# Mutating a minibinder against a DUF4911 domain-containing protein

The target is a DUF4911 domain-containing protein from Bacteria candidate phyla.

Target sequence: MKNPVEPPEDTVALFVEMNEKDVHFLEMIIIAYDGVAHLRRDWFERDGRRFFKILVSPDLVDELRRILDNTKKYIQIGEIRTSL

Starting binder: MLSLKERLKALADKMERLLDALESGEPEDEEEAEFFEGFVASDSAENFKEYMKDLLKEAGDEEDEEDVEILEKIKRVFERYRNR

In silico complex, binder last:
């Protein structure tokens, strides 16, 4: 069984509006934080805006949000949503 | 549970290994190598170095020799790529 992969039962998805060119930057930051989350490289488009999916444990959502807020100082990050 | 400083050290080491693999021309993981090349080729080098500096300042005591070593390794990775 290879595709599709279902998320773990306690996994939360955040959808982060950001530029495709900055995905590599964010992935390096996630690695620096002990792999706090899993960034999917495929994207979702809504109303001409592009969102990237990040999978994270419910226990780590607040930490991930803090990391994303800090990262906004260095790359352009727009809306962060829990659903599309 | 690794400290943030220990994670940043591991990140610097990983960046060096990824650059070595890229320079060899035969990386074992082509997807990872493409991701890393996109990162080091981007305009993000100064922003990334500044972010790492800020994280090390948050993680530890002021002016630790280990902090300097971590930052210098990251700097050398970008310099090696630029001088390729």
């Amino acid at each position: 069984m290879k595709n599709p992969v279902e998320p773990p039962e306690d996994t939360v998805a955040l959808f982060v509006e950001m530029n495709e060119k900055d995905v590599h930057f964010l992935e390096m930051i996630i690695i620096a934080y002990d792999g706090v989350a899993h960034l999917r490289r495929d994207w979702f488009e809504r109303d001409g805006r592009r969102f990237f999916k990040i999978l994270v444990s419910p226990d780590l959502v607040d930490e991930l949000r803090r990391i994303l807020d800090n990262t906004k100082k260095y790359i352009q990050i727009g809306e962060i949503r829990t659903s599309l | 549970m690794l400290s943030l400083k220990e994670r940043l050290k591991a990140l610097a080491d990983k960046m060096e290994r990824l650059l070595d693999a890229l320079e060899s021309g035969e990386p074992e993981d082509e997807e990872e190598a493409e991701f890393f090349e996109g990162f080091v080729a981007s305009d993000s080098a100064e922003n990334f170095k500044e972010y790492m500096k800020d994280l090390l300042k948050e993680a530890g005591d002021e002016e630790d020799e280990e902090d300097v070593e971590i930052l210098e390794k990251i700097k050398r990775v970008f310099e090696r790529y630029r001088n390729r």

Nothing here was measured: every structure and every effect on binding is a model's prediction.

## Phe39Leu/Phe48Met/Tyr51Phe

Problem: The binder's Phe39 and Phe48 pack against target Phe25 and Met28, while Tyr51 hydrogen-bonds to target Thr71. Does Phe39Leu/Phe48Met/Tyr51Phe make the binder stickier?

Solution: No, it is predicted to be far less sticky. The model finds no reliable way to seat this mutant. Reshaping neighboring aromatics together may disrupt the hydrophobic center of the interface.

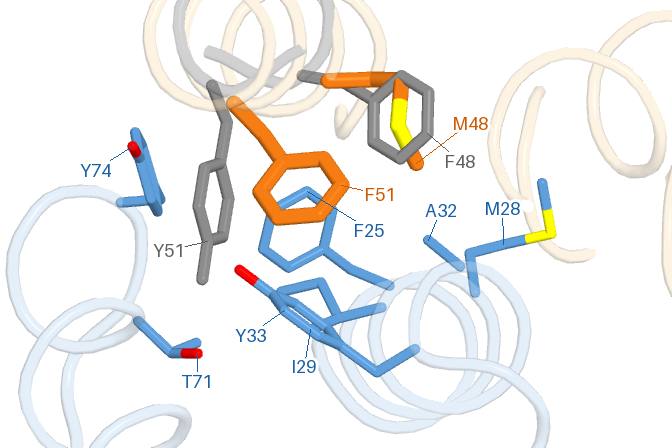
Tyr51Phe and Phe48Met (old side chains gray, new orange) with target Phe25, Met28, Ile29 and Thr71 (blue). Each close-up shows one of several predicted models, with close polar atoms joined by dashes; the text goes by what most predictions agree on, which may be fewer bonds.

## Ala10Asn/Ser44Lys/Asn47Ala

Problem: Binder Ala10 has no steady partner, Ser44 touches target Phe25, and Asn47 hydrogen-bonds to the backbone of target Tyr74. What happens with Ala10Asn/Ser44Lys/Asn47Ala?

Solution: Predicted binding increases, and this mutant becomes the parent. Lys44 still touches Phe25 and Ala47 only grazes Tyr74. The binder's Arg7 gains a salt bridge to target Glu63, which may outweigh the lost hydrogen bond.

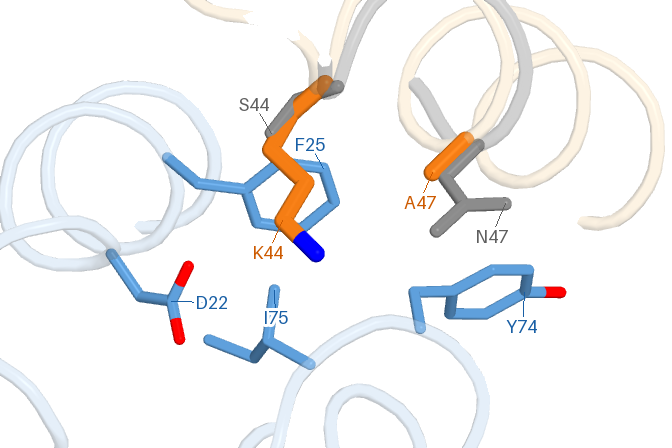
Ser44Lys and Asn47Ala with target Phe25 and Tyr74.

## Leu11Glu/Ala47Leu/Glu50Ile

Problem: Binder Leu11 rests on target Ile31 and Ala32, while Ala47 and Glu50 lie by target Tyr74. Does Leu11Glu/Ala47Leu/Glu50Ile help or harm?

Solution: It harms predicted binding badly, leaving no trustworthy complex. Burying glutamate against nonpolar residues is a plausible cause, though the mutations are not tested separately.

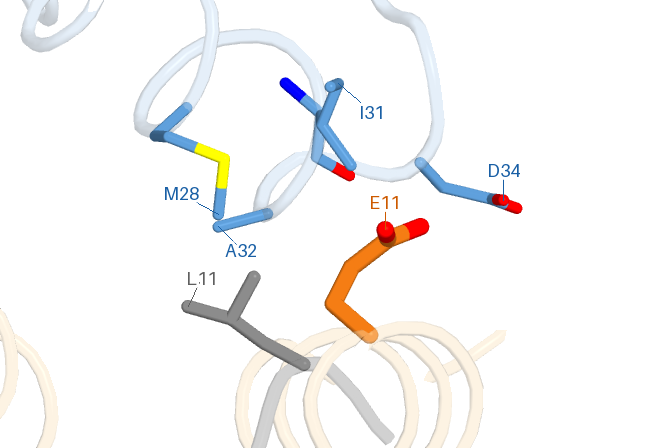
Leu11Glu with target Met28, Ile31 and Ala32.

## Leu55Phe

Problem: Leu55, in the binder's third helix, packs against target Tyr33. What does Leu55Phe mean for target engagement?

Solution: Much weaker engagement is predicted. The ring keeps Tyr33 and reaches target Arg66, so the contacts do not explain the drop. Phenylalanine may be too bulky here.

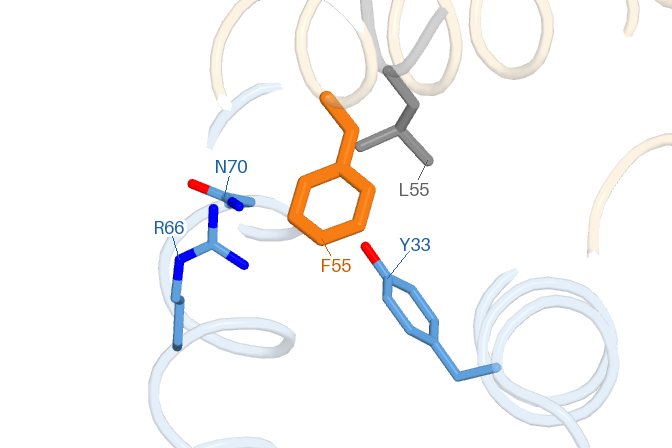
Leu55Phe with target Tyr33, Arg66 and Asn70.

## Phe39Leu

Problem: Phe39, in the binder's second helix, touches target His24, Phe25 and Met28. Does Phe39Leu alone make the binder stickier?

Solution: Yes, stickier in the model, and it is carried forward. Leucine gives up His24 but keeps the others, while binder Arg7 and Glu34 gain salt bridges to target Asp34 and Arg41, respectively. The smaller side chain may let the helices settle better.

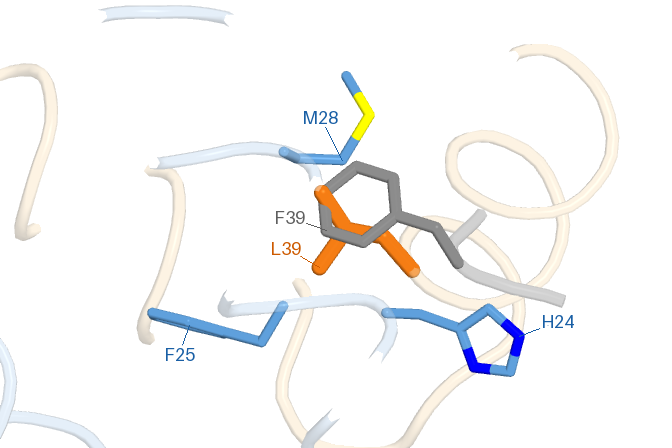
Phe39Leu with target His24, Phe25 and Met28.

## Met1Ser/Arg7Ala

Problem: Binder Met1 makes no lasting contact, while Arg7 packs on target Tyr33 and pairs with target Asp34 and Glu63. What follows from Met1Ser/Arg7Ala?

Solution: Predicted binding decreases. Ala7 merely brushes target Ala32. Since position 1 stays off the interface, losing arginine's reach and charge is the likelier cause.

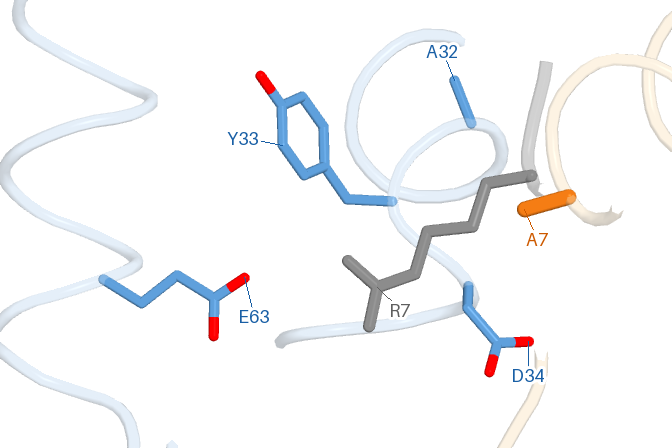
Arg7Ala with target Ala32, Tyr33, Asp34 and Glu63.

## Glu32Ser/Glu34Gln/Phe48Ser

Problem: Binder Glu32 touches target Ile31, Glu34 pairs with target Arg41, and Phe48 covers target Phe25, Met28 and Ile29. Is Glu32Ser/Glu34Gln/Phe48Ser helpful or harmful?

Solution: Very harmful, by prediction, with no convincing bound arrangement. Serine probably leaves a hole where Phe48 sat, and neutral glutamine cannot form a salt bridge.

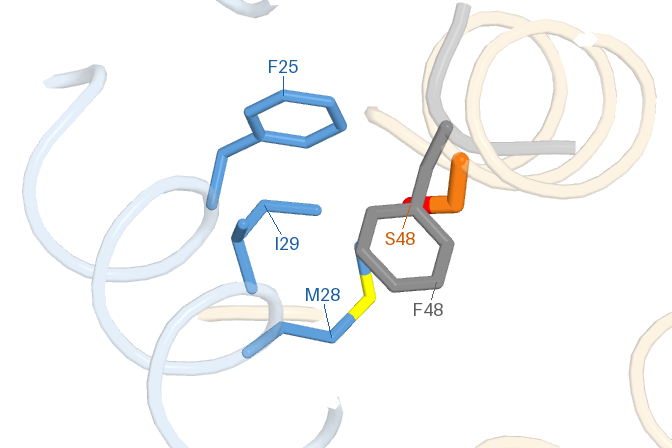
Phe48Ser with target Phe25, Met28 and Ile29.

## Leu2Met/Phe35Ala

Problem: Binder Leu2 skims target Asp34, and Phe35 lies against target Glu27 and Arg41. How does Leu2Met/Phe35Ala affect engagement?

Solution: Engagement is predicted to strengthen, giving a new parent. Met2 has no steady partner, Ala35 meets target Glu27 and Met28, and the backbone of binder Glu31 now hydrogen-bonds to Arg41. Removing the ring may allow a closer approach.

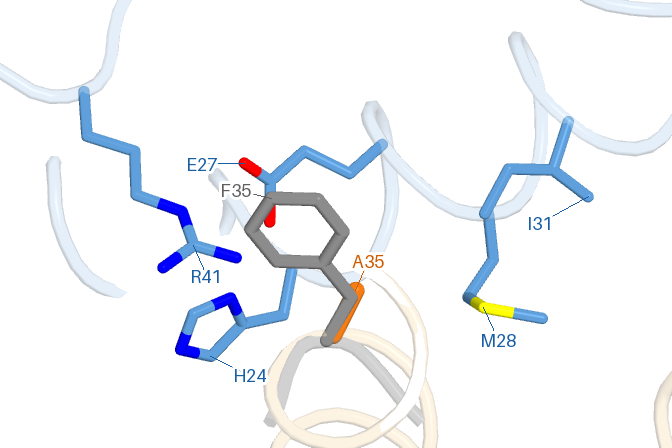
Phe35Ala with target Glu27, Met28 and Arg41.

## Arg7Ala/Phe48Met/Leu55Gln

Problem: Binder Arg7 engages target Tyr33 and Glu63, Phe48 covers target Phe25, Met28 and Ile29, and Leu55 grazes Tyr33. Is Arg7Ala/Phe48Met/Leu55Gln stickier?

Solution: No, far less sticky in the model. Ala7 loses the salt bridge, Met48 loses Met28, and polar Gln55 hardly touches the target. These losses probably add up.

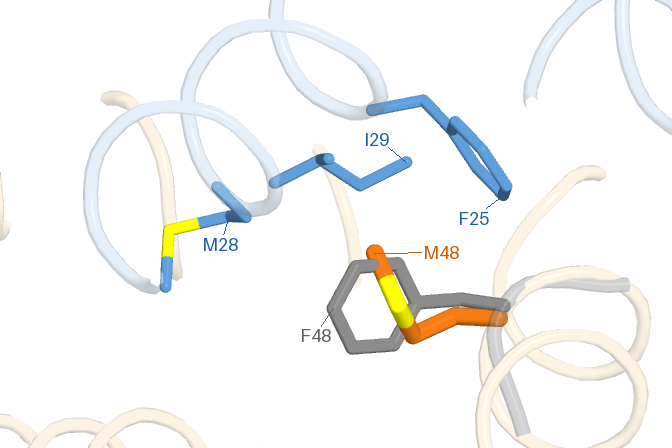
Phe48Met with target Phe25, Met28 and Ile29.

## Arg7Pro/Phe36Tyr/Met52Val

Problem: Binder Arg7 bonds to target Glu63 and Tyr33's backbone, Phe36 touches target Met28, and Met52 brushes target Ile29. What happens with Arg7Pro/Phe36Tyr/Met52Val?

Solution: Predicted binding falls sharply. Tyr36 keeps Met28, but Val52 loses touch and Pro7 only packs on Tyr33. Proline may also distort the first helix.

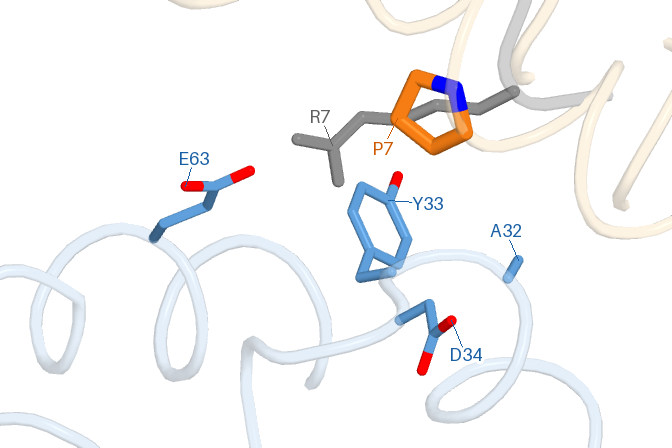
Arg7Pro with target Tyr33, Asp34 and Glu63.

## Leu39Phe/Tyr51Phe

Problem: Binder Leu39 touches target Phe25 and Met28. Tyr51 sits among target Phe25, Ile29 and Tyr74, hydrogen-bonding to Thr71. Does Leu39Phe/Tyr51Phe help or harm?

Solution: It harms predicted binding. Phe39 regains target His24, and Phe51 adds target Ile67 but loses the hydrogen bonding. Undoing the favorable Phe39Leu could itself account for the decline.

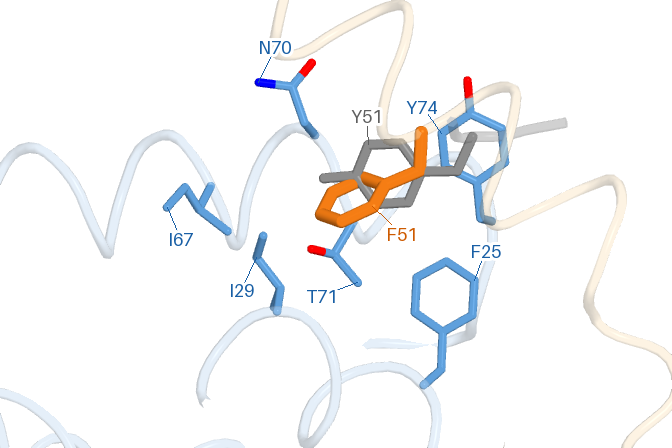
Tyr51Phe with target Phe25, Ile29, Ile67, Thr71 and Tyr74.

## Ala35Thr/Phe48Ile/Glu50Val

Problem: Binder Ala35 meets target Glu27 and Met28, Phe48 covers target Phe25, Met28 and Ile29, and Glu50 skims target Tyr74. What does Ala35Thr/Phe48Ile/Glu50Val do to engagement?

Solution: Expect much weaker engagement. Ile48 keeps the same partners and Thr35 adds hydrogen bonds to target Glu27 and Arg41, so the contacts offer little explanation. All the new residues are beta-branched, which may strain the helices.

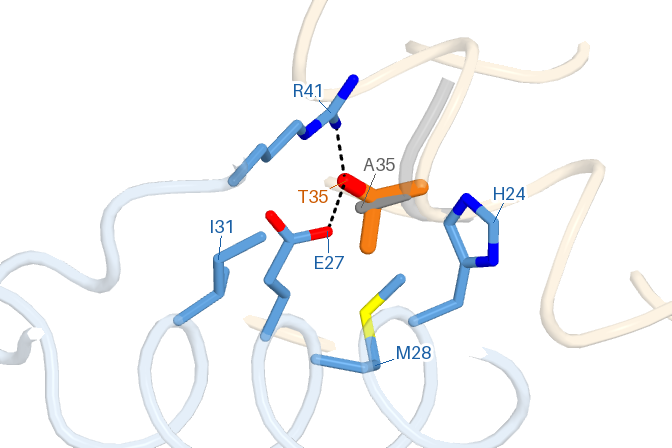
Ala35Thr with target His24, Glu27, Met28 and Arg41.

## Arg7Trp/Ala47Gly/Phe48Tyr

Problem: Binder Arg7 pairs with target Glu63, Ala47 brushes target Phe25 and Tyr74, and Phe48 covers target Phe25, Met28 and Ile29. Does Arg7Trp/Ala47Gly/Phe48Tyr add stickiness?

Solution: No, predicted stickiness drops steeply. Trp7 reaches target Ile67 but forfeits the salt bridge, while Tyr48 hydrogen-bonds to Met28's backbone and loses Ile29. A hydroxyl may suit this greasy patch poorly, and glycine tends to loosen helices.

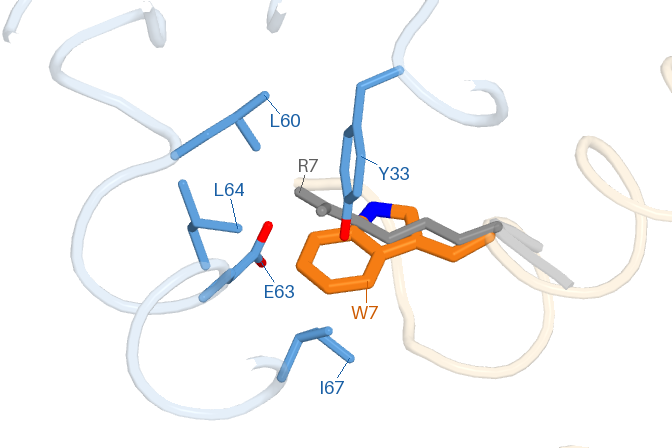
Arg7Trp with target Tyr33, Glu63 and Ile67, the old binder laid onto the new pose.

## Met1Ser/Glu31Tyr/Tyr51Leu

Problem: Binder Met1 has no steady partner, Glu31's backbone bonds to target Arg41, and Tyr51 packs by target Phe25, Ile29 and Tyr74 while bonding to Thr71. What follows from Met1Ser/Glu31Tyr/Tyr51Leu?

Solution: Predicted binding increases, and this becomes the parent. Tyr31 spreads over target Glu27, Ile31, His38 and Arg41 and hydrogen-bonds to the backbone of target Leu39. Leu51 keeps tyrosine's packing without its hydrogen bonds. The added surface at 31 may drive the gain, but its share is not isolated.

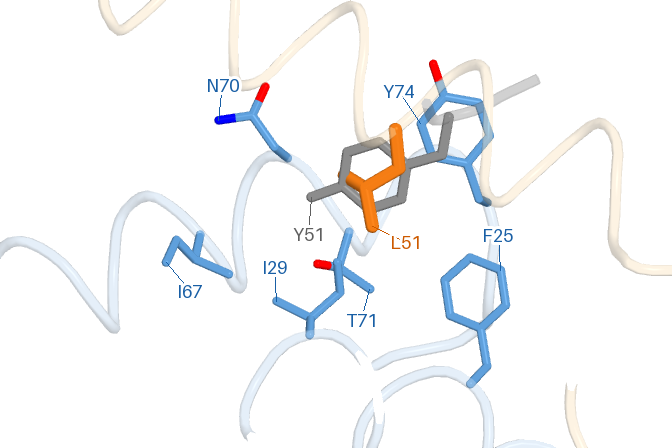
Tyr51Leu with target Phe25, Ile29, Asn70, Thr71 and Tyr74.

## Tyr31His/Leu39Trp

Problem: Binder Tyr31 spans target Glu27, Ile31, His38 and Arg41, while Leu39 touches target Phe25 and Met28. Does Tyr31His/Leu39Trp help or harm?

Solution: It harms, according to the model. His31 hydrogen-bonds to Glu27 and Arg41 but loses Ile31 and His38, and Trp39 loses Phe25. Histidine may be too short and tryptophan too large.

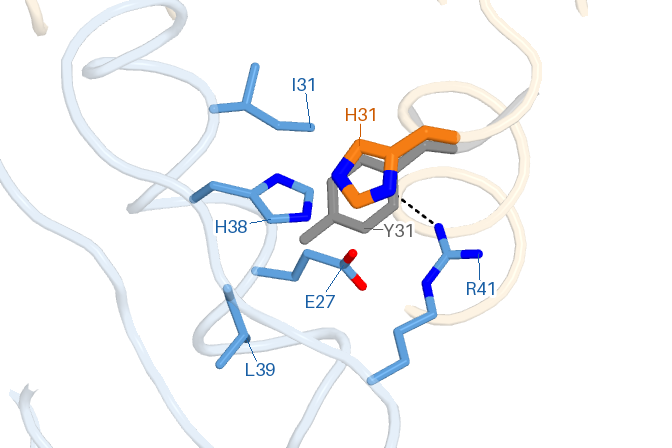
Tyr31His with target Glu27, Ile31, His38, Leu39 and Arg41.

## Arg7Ala/Tyr31Glu/Leu51Phe

Problem: Binder Arg7 now bonds to the backbone of target Ala32, Tyr31 spans target Glu27 and His38, and Leu51 nestles by target Phe25 and Tyr74. How does Arg7Ala/Tyr31Glu/Leu51Phe affect engagement?

Solution: Weaker engagement is predicted. Phe51 keeps leucine's partners, but Ala7 loses the hydrogen bond and Glu31 sheds most of tyrosine's packing. Repulsion between Glu31 and target Glu27 probably contributes.

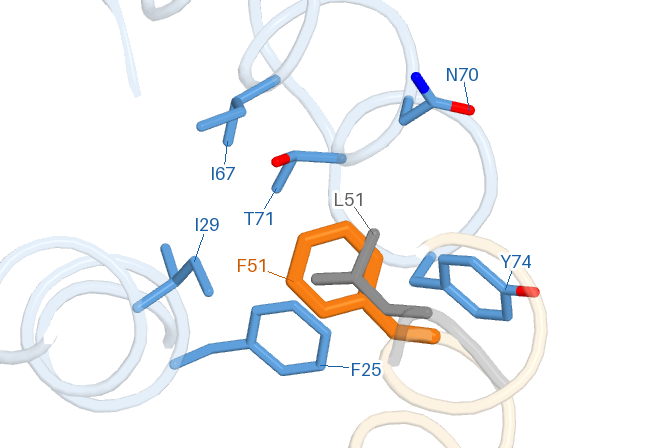
Leu51Phe with target Phe25, Ile29, Asn70, Thr71 and Tyr74.

## Glu32Lys/Phe36Arg/Ala47Phe

Problem: Binder Glu32 touches target Ile31 near Asp34, Phe36 rests on target Met28, and Ala47 fits against target Phe25 and Tyr74. Is Glu32Lys/Phe36Arg/Ala47Phe stickier?

Solution: No, it is predicted to be far less sticky, and no dependable complex emerges. Lysine might suit Asp34, but a charge against Met28 or crowding at 47 could outweigh that.

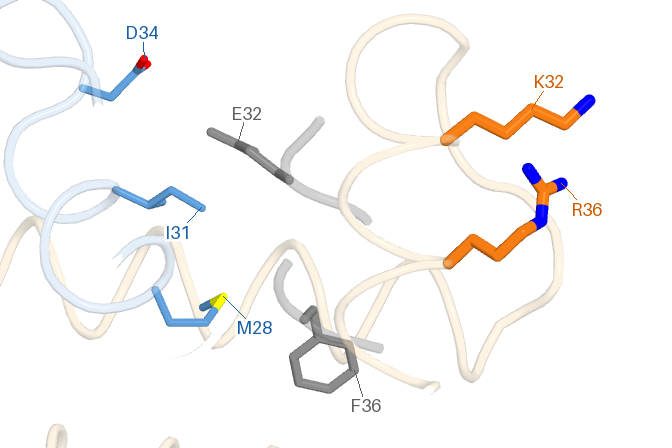
Glu32Lys and Phe36Arg with target Met28, Ile31 and Asp34, the mutant laid onto the parent's pose.

## Leu4Met

Problem: Binder Leu4 lightly touches target Tyr33, Glu63 and Ile67. What happens with Leu4Met?

Solution: Predicted binding stays about the same, so the parent is kept. Met4 packs on Glu63, and this peripheral site seems to accept either side chain.

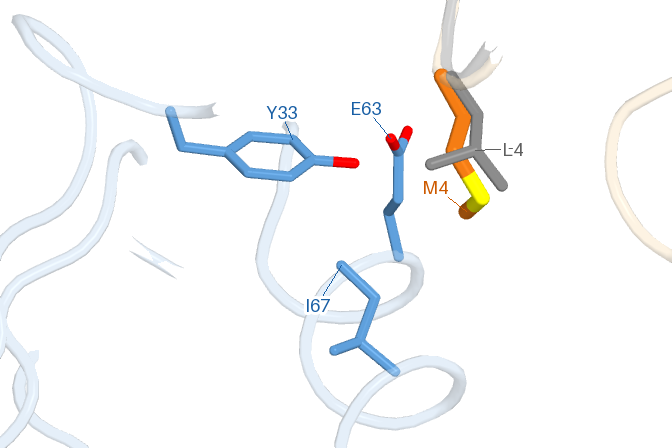
Leu4Met with target Tyr33, Glu63 and Ile67.

## What this target wants

The best design carries Met1Ser/Leu2Met/Ala10Asn/Glu31Tyr/Phe35Ala/Phe39Leu/Ser44Lys/Asn47Ala/Tyr51Leu. It has a confidently modelled interface and far better predicted binding than the start.

Final binder: SMSLKERLKNLADKMERLLDALESGEPEDEYEAEAFEGLVASDKAEAFKELMKDLLKEAGDEEDEEDVEILEKIKRVFERYRNR

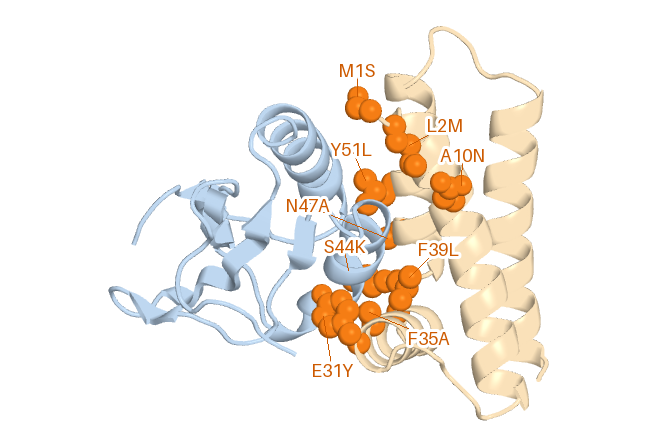
The final complex, with the target pale blue, the binder pale orange and changed side chains as orange spheres.

The predictions favor a snug hydrophobic face over target Phe25, Met28, Ile29 and Tyr74, built from the binder's Leu11, Phe36, Leu39, Phe48 and Leu51. Every mutant replacing Phe48 fares far worse, although each carries other mutations too. Leucine beats phenylalanine at both 39 and 55 in single mutants, and alanine appears to suit 35 and 47.

Around that center, the predictions favor long, polar-tipped side chains: binder Arg7 beside target Ala32 and Tyr33, and Tyr31 reaching target His38 and Leu39. Binder Glu34, Asp54 and Glu58 supply negative partners for target Arg41, Lys73 and Arg66, respectively.

The modelled results argue against charges on the hydrophobic face, extra bulk at 39, 47 or 55, and helix-weakening residues. Added contacts alone do not ensure better predicted binding.